Engineer: The starting design is an antibody Fv against a gene transfer agent protein from Hyphomicrobiales.

Target: MSHPSAELQTTILGALTADAALTKLLGGPKIFDRVPERASFPYLTLGRTAVIDWSTGTEDGAEHILTLHVWAKGGSKQETYEIMDKIAGRLNDASLPLETHRLVNLRLQFAEARQEPDSPAYHGILRFRAVTEPLAS

Starting design: VH: QVQLQQSGAELMKPGASVKISCKATGYTFYVYFMAWVKQRPGHGLEWIGEIDPLLGYTNYNEKFKGKATFTADTSSNTAYMQLSSLTSEDSAVYYCARLDLDDVELDYWGQGTTLTVSS VL: DIQMTQTTSSLSASLGDRVTISCRASQDIDDYLNWYQQKPDGTVKLLIYYADELYSGVPSRFSGSGSGTDYSLTISNLEQEDIATYFCQQGEILRLTFGGGTKLEIK

Structure prediction before any mutation:
């Protein structure tokens, strides 16, 4: 049985990469699972999912926290927010297929953009909470 | 410059309660979780739990349920841990630490707060 | 819970030595393994995250390795400032657990 965080990350990455409006705003399929050493702005990174302890929740489910980062160059706060809006629109309440698990819900909890100190870059942060359940074994 | 400044050392009697503060500066407070860690001599580091300052969600180590209570105040950028019904077993150094959810690491730590519980 | 084990609780070495500290997880943690340094004054700092990534500002003589259940921290060219206790920690789930620590002393 695949780890539910890995399935979730894979399906989210696939959904975002397949979104034509988002990839047009990024200038290509610039969606990465780690901060690239050299990538042209704008780009998107998907952080690893953090799994909340199941021993205090349901015996057959998991809760996940995942963070997405938008990096955009220089003085264009509007570009950063526009990219973030496409991400939120694609993922919030989305029905995404998993292999050995079911996505029960996926909810945007937080989105904020800020300009980095002494840098032309804007950094957008989106945080989602997801609930998954294993399919019957 | 990310900094976590904890409240000072506490000397307490058994049965009392104490509230330890952790003031954050240099970053957007509610974007990260805040974890709390206990260290007694000879017992190493022990995770107590964490709080989501934005939504108030908490996750406690089962061992500390009923002992520790987390709160956070986003207007003052301060996280709090209350320890109740103190015993000598609660004598320890307590740390707050910022939990970075991307790689699930504690990337900045407070200076520690020494709690001494003596009869 | 995922139990983290550092079987060596104390280690003595000489300046300039290469030292390796081991950490074992009770199950596969998919490289979600972090290393911390605690100085004698109680100051704690992140050294290595995601098994082998050097945290910003950490000297390059520190390195991490391993996978699955077995991980290591290596300190090359040991310096006086490296006197500390070293802890591993798993981040596979948010119920975080630490190894028991390895205290490093200079002969």
């Amino acid at each position: 049985m695949s780890h539910p965080s890995a399935e979730l990350q894979t399906t989210i990455l696939g959904a975002l990469t397949a979104d034509a409006a988002l990839t047009k705003l990024l200038g290509g399929p610039k969606i990465f699972d780690r901060v690239p050493e050299r990538a042209s702005f704008p780009y998107l990174t998907l952080g690893r999912t953090a799994v909340i302890d199941w021993s205090t929740g349901t015996e057959d489910g998991a809760e996940h926290i995942l963070t997405l980062h938008v990096w955009a160059k220089g003085g264009s706060k509007q570009e950063t927010y526009e990219i973030m809006d496409k991400i939120a629109g694609r993922l919030n309440d989305a029905s995404l297929p998993l292999e050995t698990h079911r996505l029960v819900n996926l909810r945007l909890q937080f989105a904020e953009a800020r300009q980095e100190p002494d840098s032309p870059a804007y950094h957008g942060i989106l945080r989602f909470r997801a609930v998954t359940e294993p399919l019957a074994s | 410059q990310v900094q976590l400044q904890q409240s000072g050392a506490e000397l307490m009697k058994p049965g009392a309660s104490v509230k330890i503060s952790c003031k954050a500066t240099g970053y957007t407070f509610y974007v990260y979780f805040m974890a709390w860690v206990k260290q007694r001599p000879g017992h190493g580091l022990e995770w107590i739990g964490e709080i989501d300052p934005l939504l108030g969600y908490t996750n406690y180590n089962e061992k500390f349920k009923g002992k520790a209570t987390f709160t956070a105040d986003t207007s003052s950028n301060t996280a709090y841990m209350q320890l109740s019904s103190l015993t000598s077993e609660d004598s320890a150094v307590y740390y707050c630490a910022r939990l970075d959810l991307d790689d699930v690491e504690l990337d900045y730590w407070g200076q520690g707060t020494t709690l001494t519980v003596s009869s | 819970d995922i139990q983290m084990t550092q079987t060596t609780s104390s280690l003595s070495a000489s300046l300039g030595d290469r030292v390796t500290i081991s950490c074992r997880a009770s199950q596969d943690i998919d490289d979600y393994l972090n290393w911390y340094q605690q100085k004698p004054d109680g100051t704690v700092k992140l050294l290595i995250y995601y098994a082998d990534e050097l945290y910003s500002g950490v000297p390059s003589r520190f390195s991490g390795s391993g996978s699955g259940t077995d991980y290591s921290l290596t300190i090359s060219n040991l310096e006086q400032e490296d006197i500390a206790t070293y802890f591993c920690q798993q981040g596979e789930i948010l119920r975080l657990t630490f190894g028991g620590g390895t205290k490093l002393e200079i002969k």

Numbering is sequential along each chain. How does it sit?

Analyst: Every structure and outcome here is computed, not measured. The heavy chain covers target strands bearing Ile65, Phe110, Glu112 and Arg127. The light chain reaches target His3, Arg34, Arg48 and the strand from Ala50 to Ile52.

Engineer: What does heavy Phe33Leu + light Tyr32Phe do?

Analyst: Predicted binding is weaker. Heavy Phe33 in CDR-H1 rests on target Ile65, and light Tyr32 in CDR-L1 on target Arg48. The variant cannot be placed reliably, so the cost could come from the lost ring, the lost hydroxyl or both.

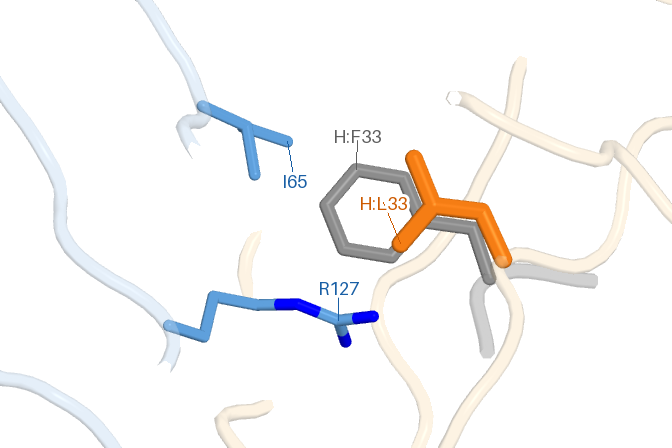
Heavy Phe33Leu near target Ile65 and Arg127, with the old side chain gray, the new one orange and target residues blue. The close-ups each come from a single predicted structure, whose polar contacts are dashed; the text goes by what most predictions agree on, which may be fewer bonds.

Engineer: And heavy Leu101Tyr + light Glu92Gln?

Analyst: The pair underperforms in silico. Heavy Leu101 in CDR-H3 grazes target Ala50, Ile65 and Arg127, while light Glu92 in CDR-L3 hydrogen-bonds to target His3. Tyrosine might crowd the former site, but the new pose is too uncertain to tell. The start remains the working design.

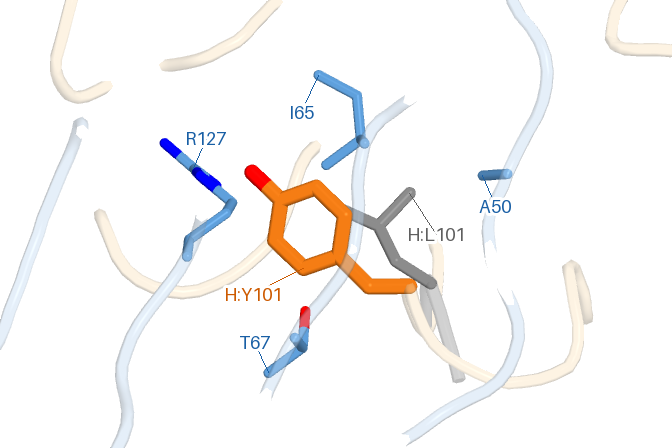
Heavy Leu101Tyr, laid onto the earlier design's pose, with target Ala50, Ile65, Thr67 and Arg127.

Engineer: What about heavy Asp103His?

Analyst: That is a large predicted loss, with no dependable pose. This CDR-H3 aspartate has no steady target contact, so contacts don't explain it. Its charge or its influence on loop shape may matter.

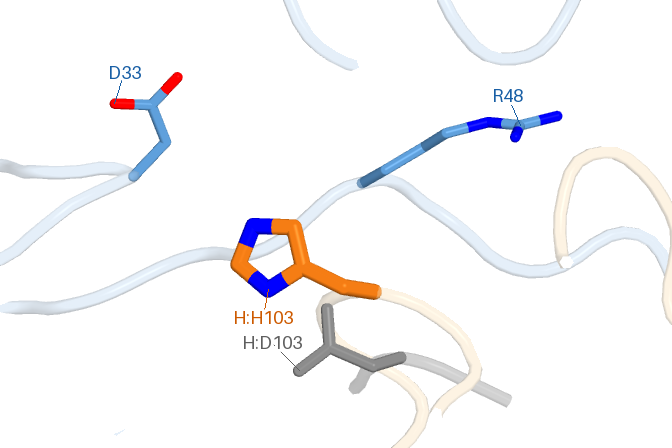
Heavy Asp103His with target Asp33 and Arg48.

Engineer: How does heavy Tyr57Asp fare?

Analyst: It is predicted to bind better and becomes the working design. The CDR-H2 tyrosine lies against target Arg129, whereas aspartate forms a salt bridge with it, so complementary charge seems to suit this spot. Elsewhere, light Asp30 gains a salt bridge to target Arg48, and heavy Leu55 eases away from target Gln109.

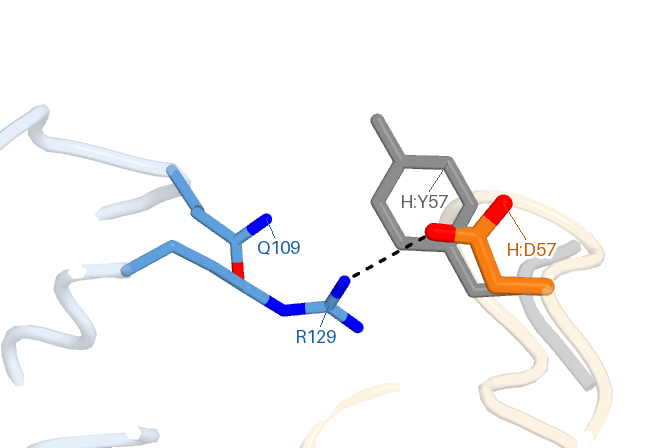
Heavy Tyr57Asp with target Gln109 and Arg129.

Engineer: Suppose the next step is heavy Tyr30Trp.

Analyst: Predicted binding is essentially unchanged, so it is not kept. In CDR-H1, a hydrogen bond to target Glu112 gives way to packing against the same residue, apparently an even trade.

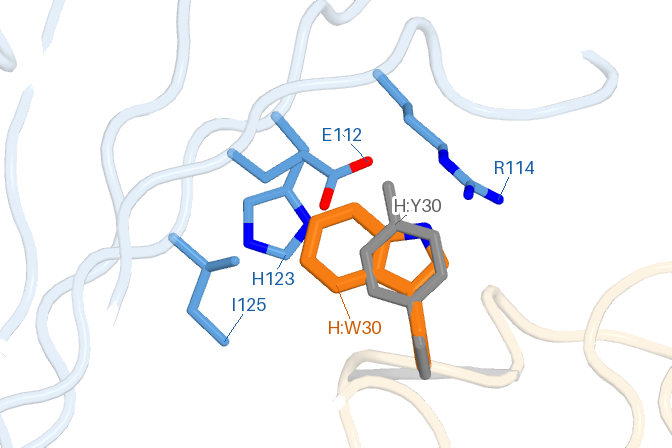
Heavy Tyr30Trp, with the old binder laid onto the new pose, beside target Glu112, Arg114, His123 and Ile125.

Engineer: And heavy Phe33Thr + light Tyr32Phe?

Analyst: It is expected to hurt badly, and no trustworthy pose emerges. Small, polar threonine would be a poor cover for target Ile65, which heavy Phe33 touches. But both Phe33 replacements come with light Tyr32Phe beside target Arg48, so neither position can be singled out.

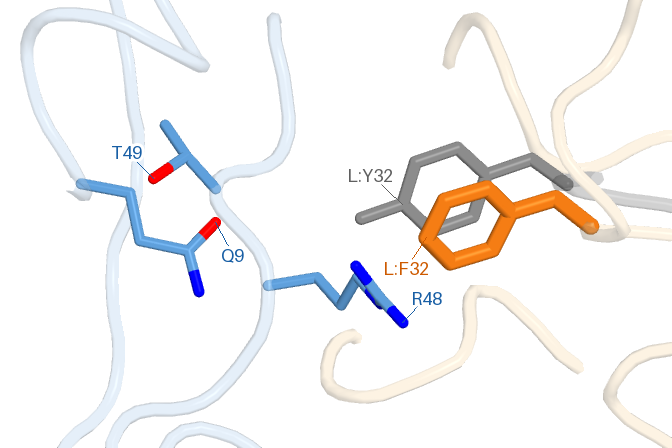
Light Tyr32Phe with target Gln9, Arg48 and Thr49.

Engineer: What happens with heavy Leu55Arg + light Tyr32Val?

Analyst: The prediction stays about level, and the working design stands. In CDR-H2, arginine replaces a glancing contact with a hydrogen bond to target Gln109, but brings positive charge near target Arg129. Light Val32 only brushes target Arg48, which picks up hydrogen bonds from light Tyr50 and the heavy Asp102 backbone, possibly in compensation.

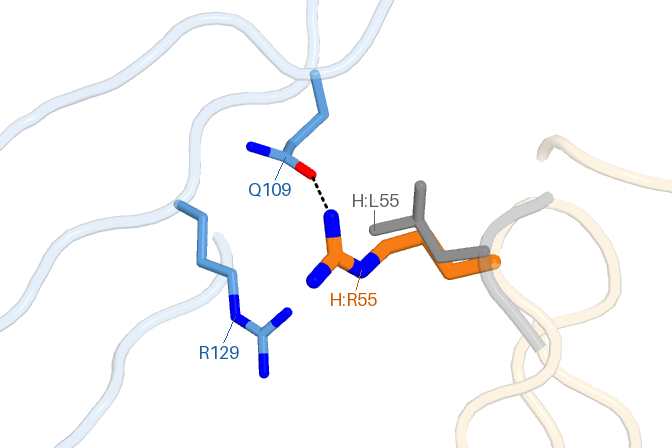
Heavy Leu55Arg with target Gln109 and Arg129.

Engineer: Take heavy Asp102Gly + light Leu94Val.

Analyst: Predicted binding is far weaker. Heavy Asp102 in CDR-H3 hydrogen-bonds to target His69. Light Leu94 in CDR-L3 nestles against target Ala50, Val51 and Ile52, with a backbone hydrogen bond to Val51. Glycine removes a polar side chain and valine shortens a hydrophobic one. Either could matter, and the variant's pose is unresolved.

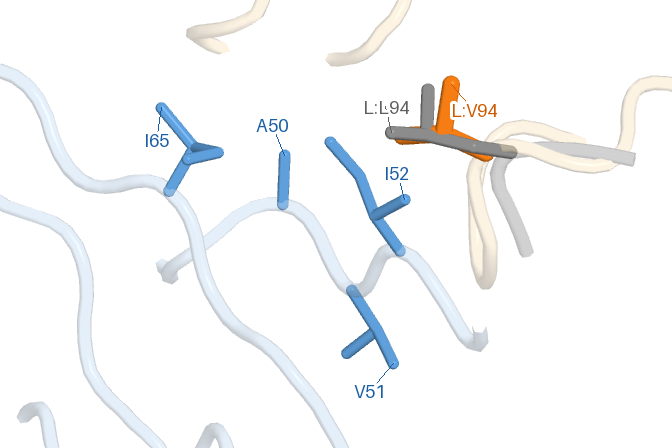
Light Leu94Val with target Ala50, Val51, Ile52 and Ile65.

Engineer: What does heavy Leu55Arg do alone?

Analyst: It makes no real difference in silico and is left out. The hydrogen bond to target Gln109 again appears, perhaps offset by repulsion from target Arg129. Since the result is similar with light Tyr32Val, that mutation seems tolerated here too.

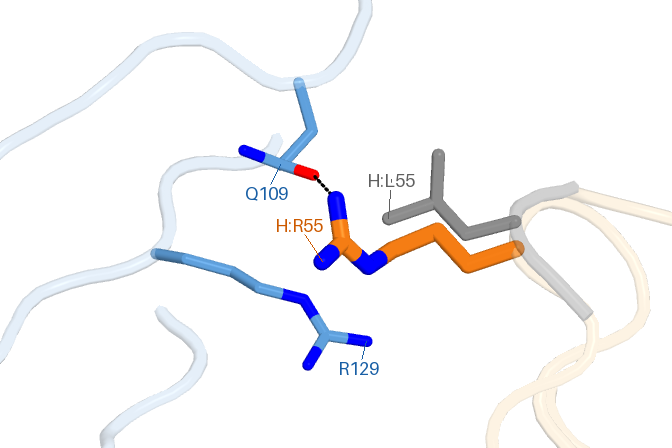
Heavy Leu55Arg with target Gln109 and Arg129.

Engineer: How about light Asp30Thr + Glu92Tyr?

Analyst: This outperforms the working design in silico and replaces it. Light position 30 in CDR-L1 gives up its salt bridge to target Arg48 and settles against target Ser2 and His3. Light Tyr92 lies against target His3 and Pro4, with a hydrogen bond to His3 through backbone. Light Asp28 also reaches target Met1.

Meanwhile, target Arg48 gains a salt bridge from heavy Asp103 and a backbone hydrogen bond from heavy Asp102. The pair plausibly wins by gripping the target's N-terminus while Arg48 stays paired, though the credit cannot be divided.

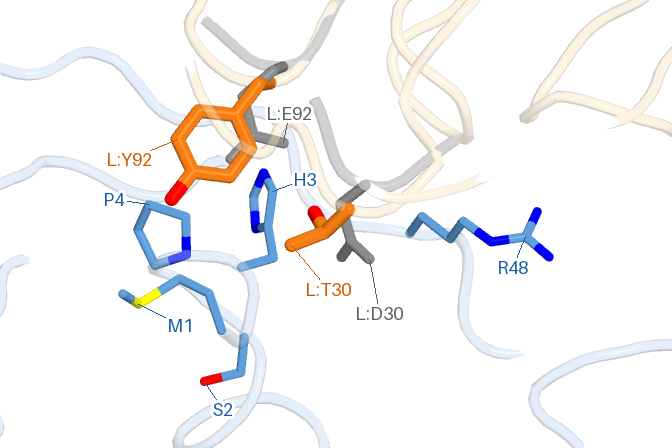
Light Glu92Tyr and Asp30Thr with target Met1, Ser2, His3, Pro4 and Arg48.

Engineer: And heavy Tyr30His + Val31Tyr?

Analyst: It is a predicted gain, and both mutations are carried forward. Heavy His30 keeps the hydrogen bond to target Glu112 and also rests against it. Heavy Tyr31 retains valine's contact with target Phe110 and its backbone hydrogen bond to target Arg127, while reaching target Ile125 and hydrogen-bonding to Glu112. Rings with polar groups seem to suit this hydrophobic patch edged by an acid, though neither mutation is tested alone.

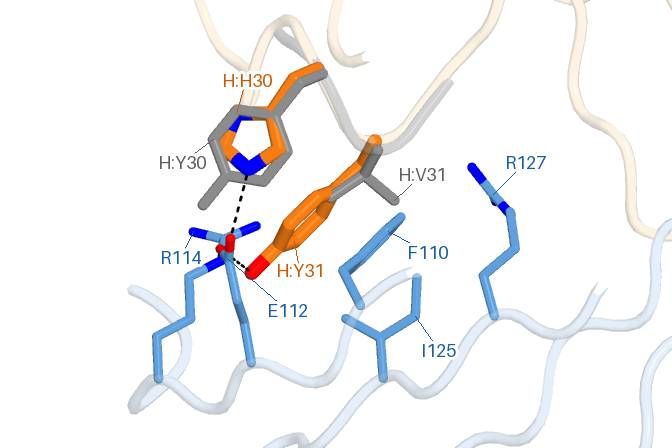
Heavy Val31Tyr and Tyr30His with target Phe110, Glu112, Arg114, Ile125 and Arg127.

Engineer: What comes of heavy Leu54Val + Asp103Glu?

Analyst: The pair is predicted to bind worse. Heavy Val54 in CDR-H2 still touches target Phe110, and heavy Glu103 keeps the salt bridge to target Arg48. Heavy Thr28 loses its hydrogen bond to target Arg114, so these conservative changes may shift the fit.

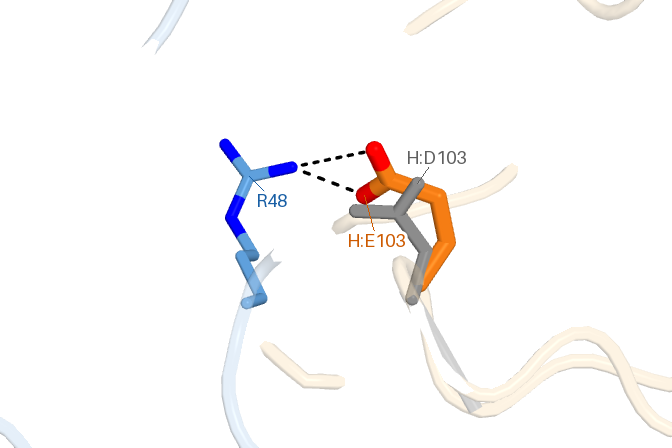
Heavy Asp103Glu with target Arg48.

Engineer: What if the step is light Leu94Ser?

Analyst: It is expected to hurt. Serine keeps the backbone hydrogen bond to target Val51 and contact with Ile52, but loses packing against Ala50 and Val51. Heavy Phe33 also parts from target Ile65, and heavy Leu101 from target Arg127. Leucine's hydrophobic bulk appears to help seat both chains.

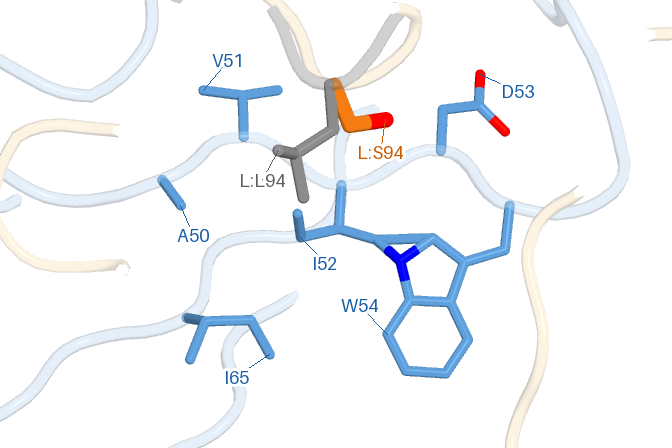
Light Leu94Ser with target Ala50, Val51, Ile52, Asp53, Trp54 and Ile65.

Engineer: And heavy Leu54Val by itself?

Analyst: Predicted binding is weaker, so the earlier pair's loss need not involve heavy Asp103Glu. Valine still meets target Phe110, and the bond from heavy Thr28 to target Arg114 again disappears. Perhaps leucine's longer reach holds the heavy chain at a better angle.

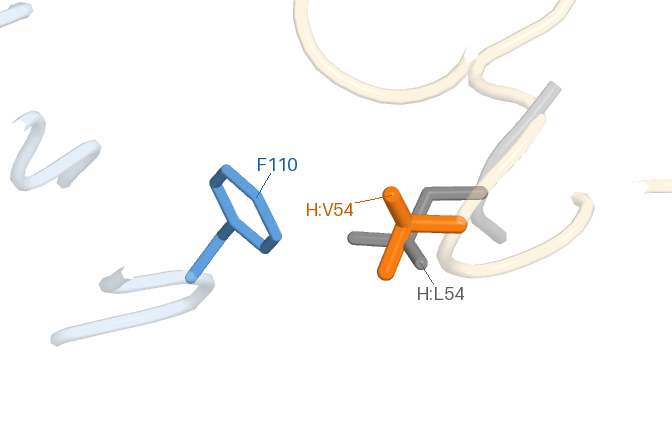
Heavy Leu54Val with target Phe110.

Engineer: How does heavy Asn59Met + light Leu94Phe do?

Analyst: It underperforms in silico. In CDR-H2, methionine firms up a faint contact with target Ile52. Light Phe94 keeps the backbone bond and reaches target Ile65, but stops packing against Val51. Heavy Asp52 gains a salt bridge to target Arg127, while heavy Leu101 loses that residue and heavy Thr28 loses target Arg114. The added bulk may displace the binder, though either mutation could be responsible.

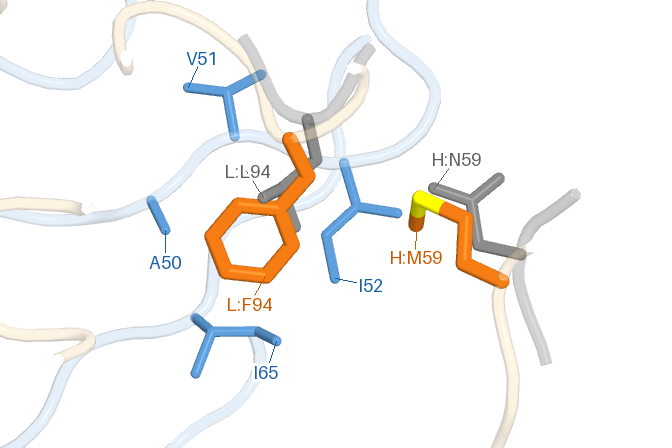
Light Leu94Phe and heavy Asn59Met with target Ala50, Val51, Ile52 and Ile65.

Engineer: What about light Thr30Asp + Leu94Ala?

Analyst: The predicted loss is large. Light Asp30 leaves target Ser2 and His3 without regaining its salt bridge, and light Tyr92 slips off target Pro4. Like serine, light Ala94 keeps the backbone bond and target Ile52 but gives up packing on Ala50 and Val51. Loosening both sites together probably explains the size of the drop.

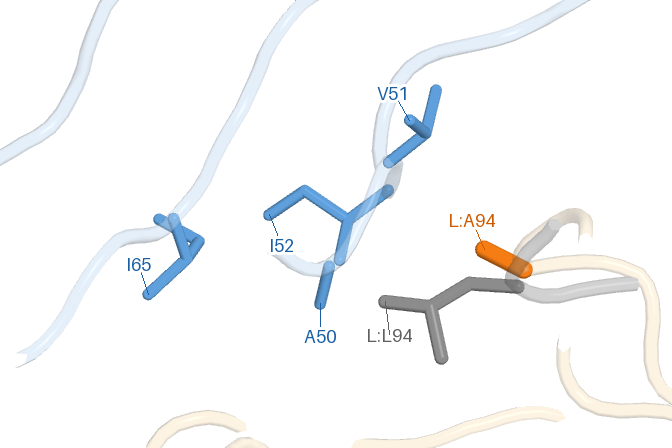
Light Leu94Ala with target Ala50, Val51, Ile52 and Ile65.

Engineer: Which design comes out best overall?

Analyst: The one with heavy Tyr30His + Val31Tyr + Tyr57Asp and light Asp30Thr + Glu92Tyr. It is predicted to bind far better than the start, with a confidently modelled interface.

Final design: VH: QVQLQQSGAELMKPGASVKISCKATGYTFHYYFMAWVKQRPGHGLEWIGEIDPLLGDTNYNEKFKGKATFTADTSSNTAYMQLSSLTSEDSAVYYCARLDLDDVELDYWGQGTTLTVSS VL: DIQMTQTTSSLSASLGDRVTISCRASQDITDYLNWYQQKPDGTVKLLIYYADELYSGVPSRFSGSGSGTDYSLTISNLEQEDIATYFCQQGYILRLTFGGGTKLEIK

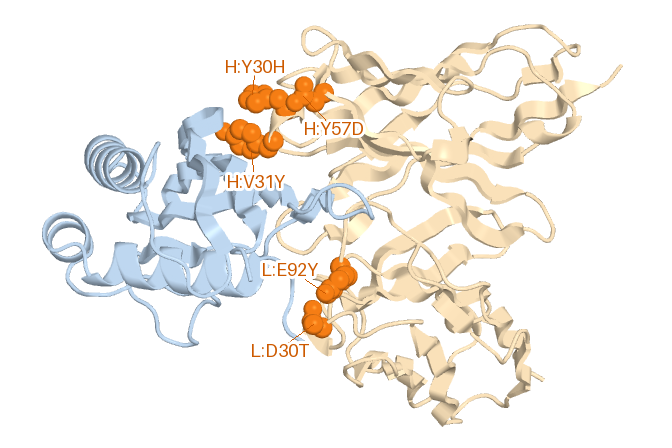
The whole final complex, with the target pale blue, the binder pale orange and side chains that differ from the start as orange spheres.

Engineer: So what does this target want from a binder?

Analyst: The predictions favor acids facing its arginines: heavy Asp52 and Asp57 at Arg129, heavy Asp103 at Arg48 and light Glu53 at Arg34. They favor polar rings at heavy 30 and 31, around target Glu112 and Phe110, and light Thr30 with Tyr92 along the target's N-terminus. Leucine is preferred at heavy 54, against target Phe110, and at light 94, on the strand around target Val51. Heavy Phe33 at target Ile65 and heavy Asp102 at target His69 look worth keeping, though their evidence comes only from paired mutations.

The predictions argue against shrinking either leucine or putting histidine at heavy 103, and less conclusively against added bulk at light 94 or heavy 101. Arginine at heavy 55 and tryptophan at heavy 30 bring no expected benefit.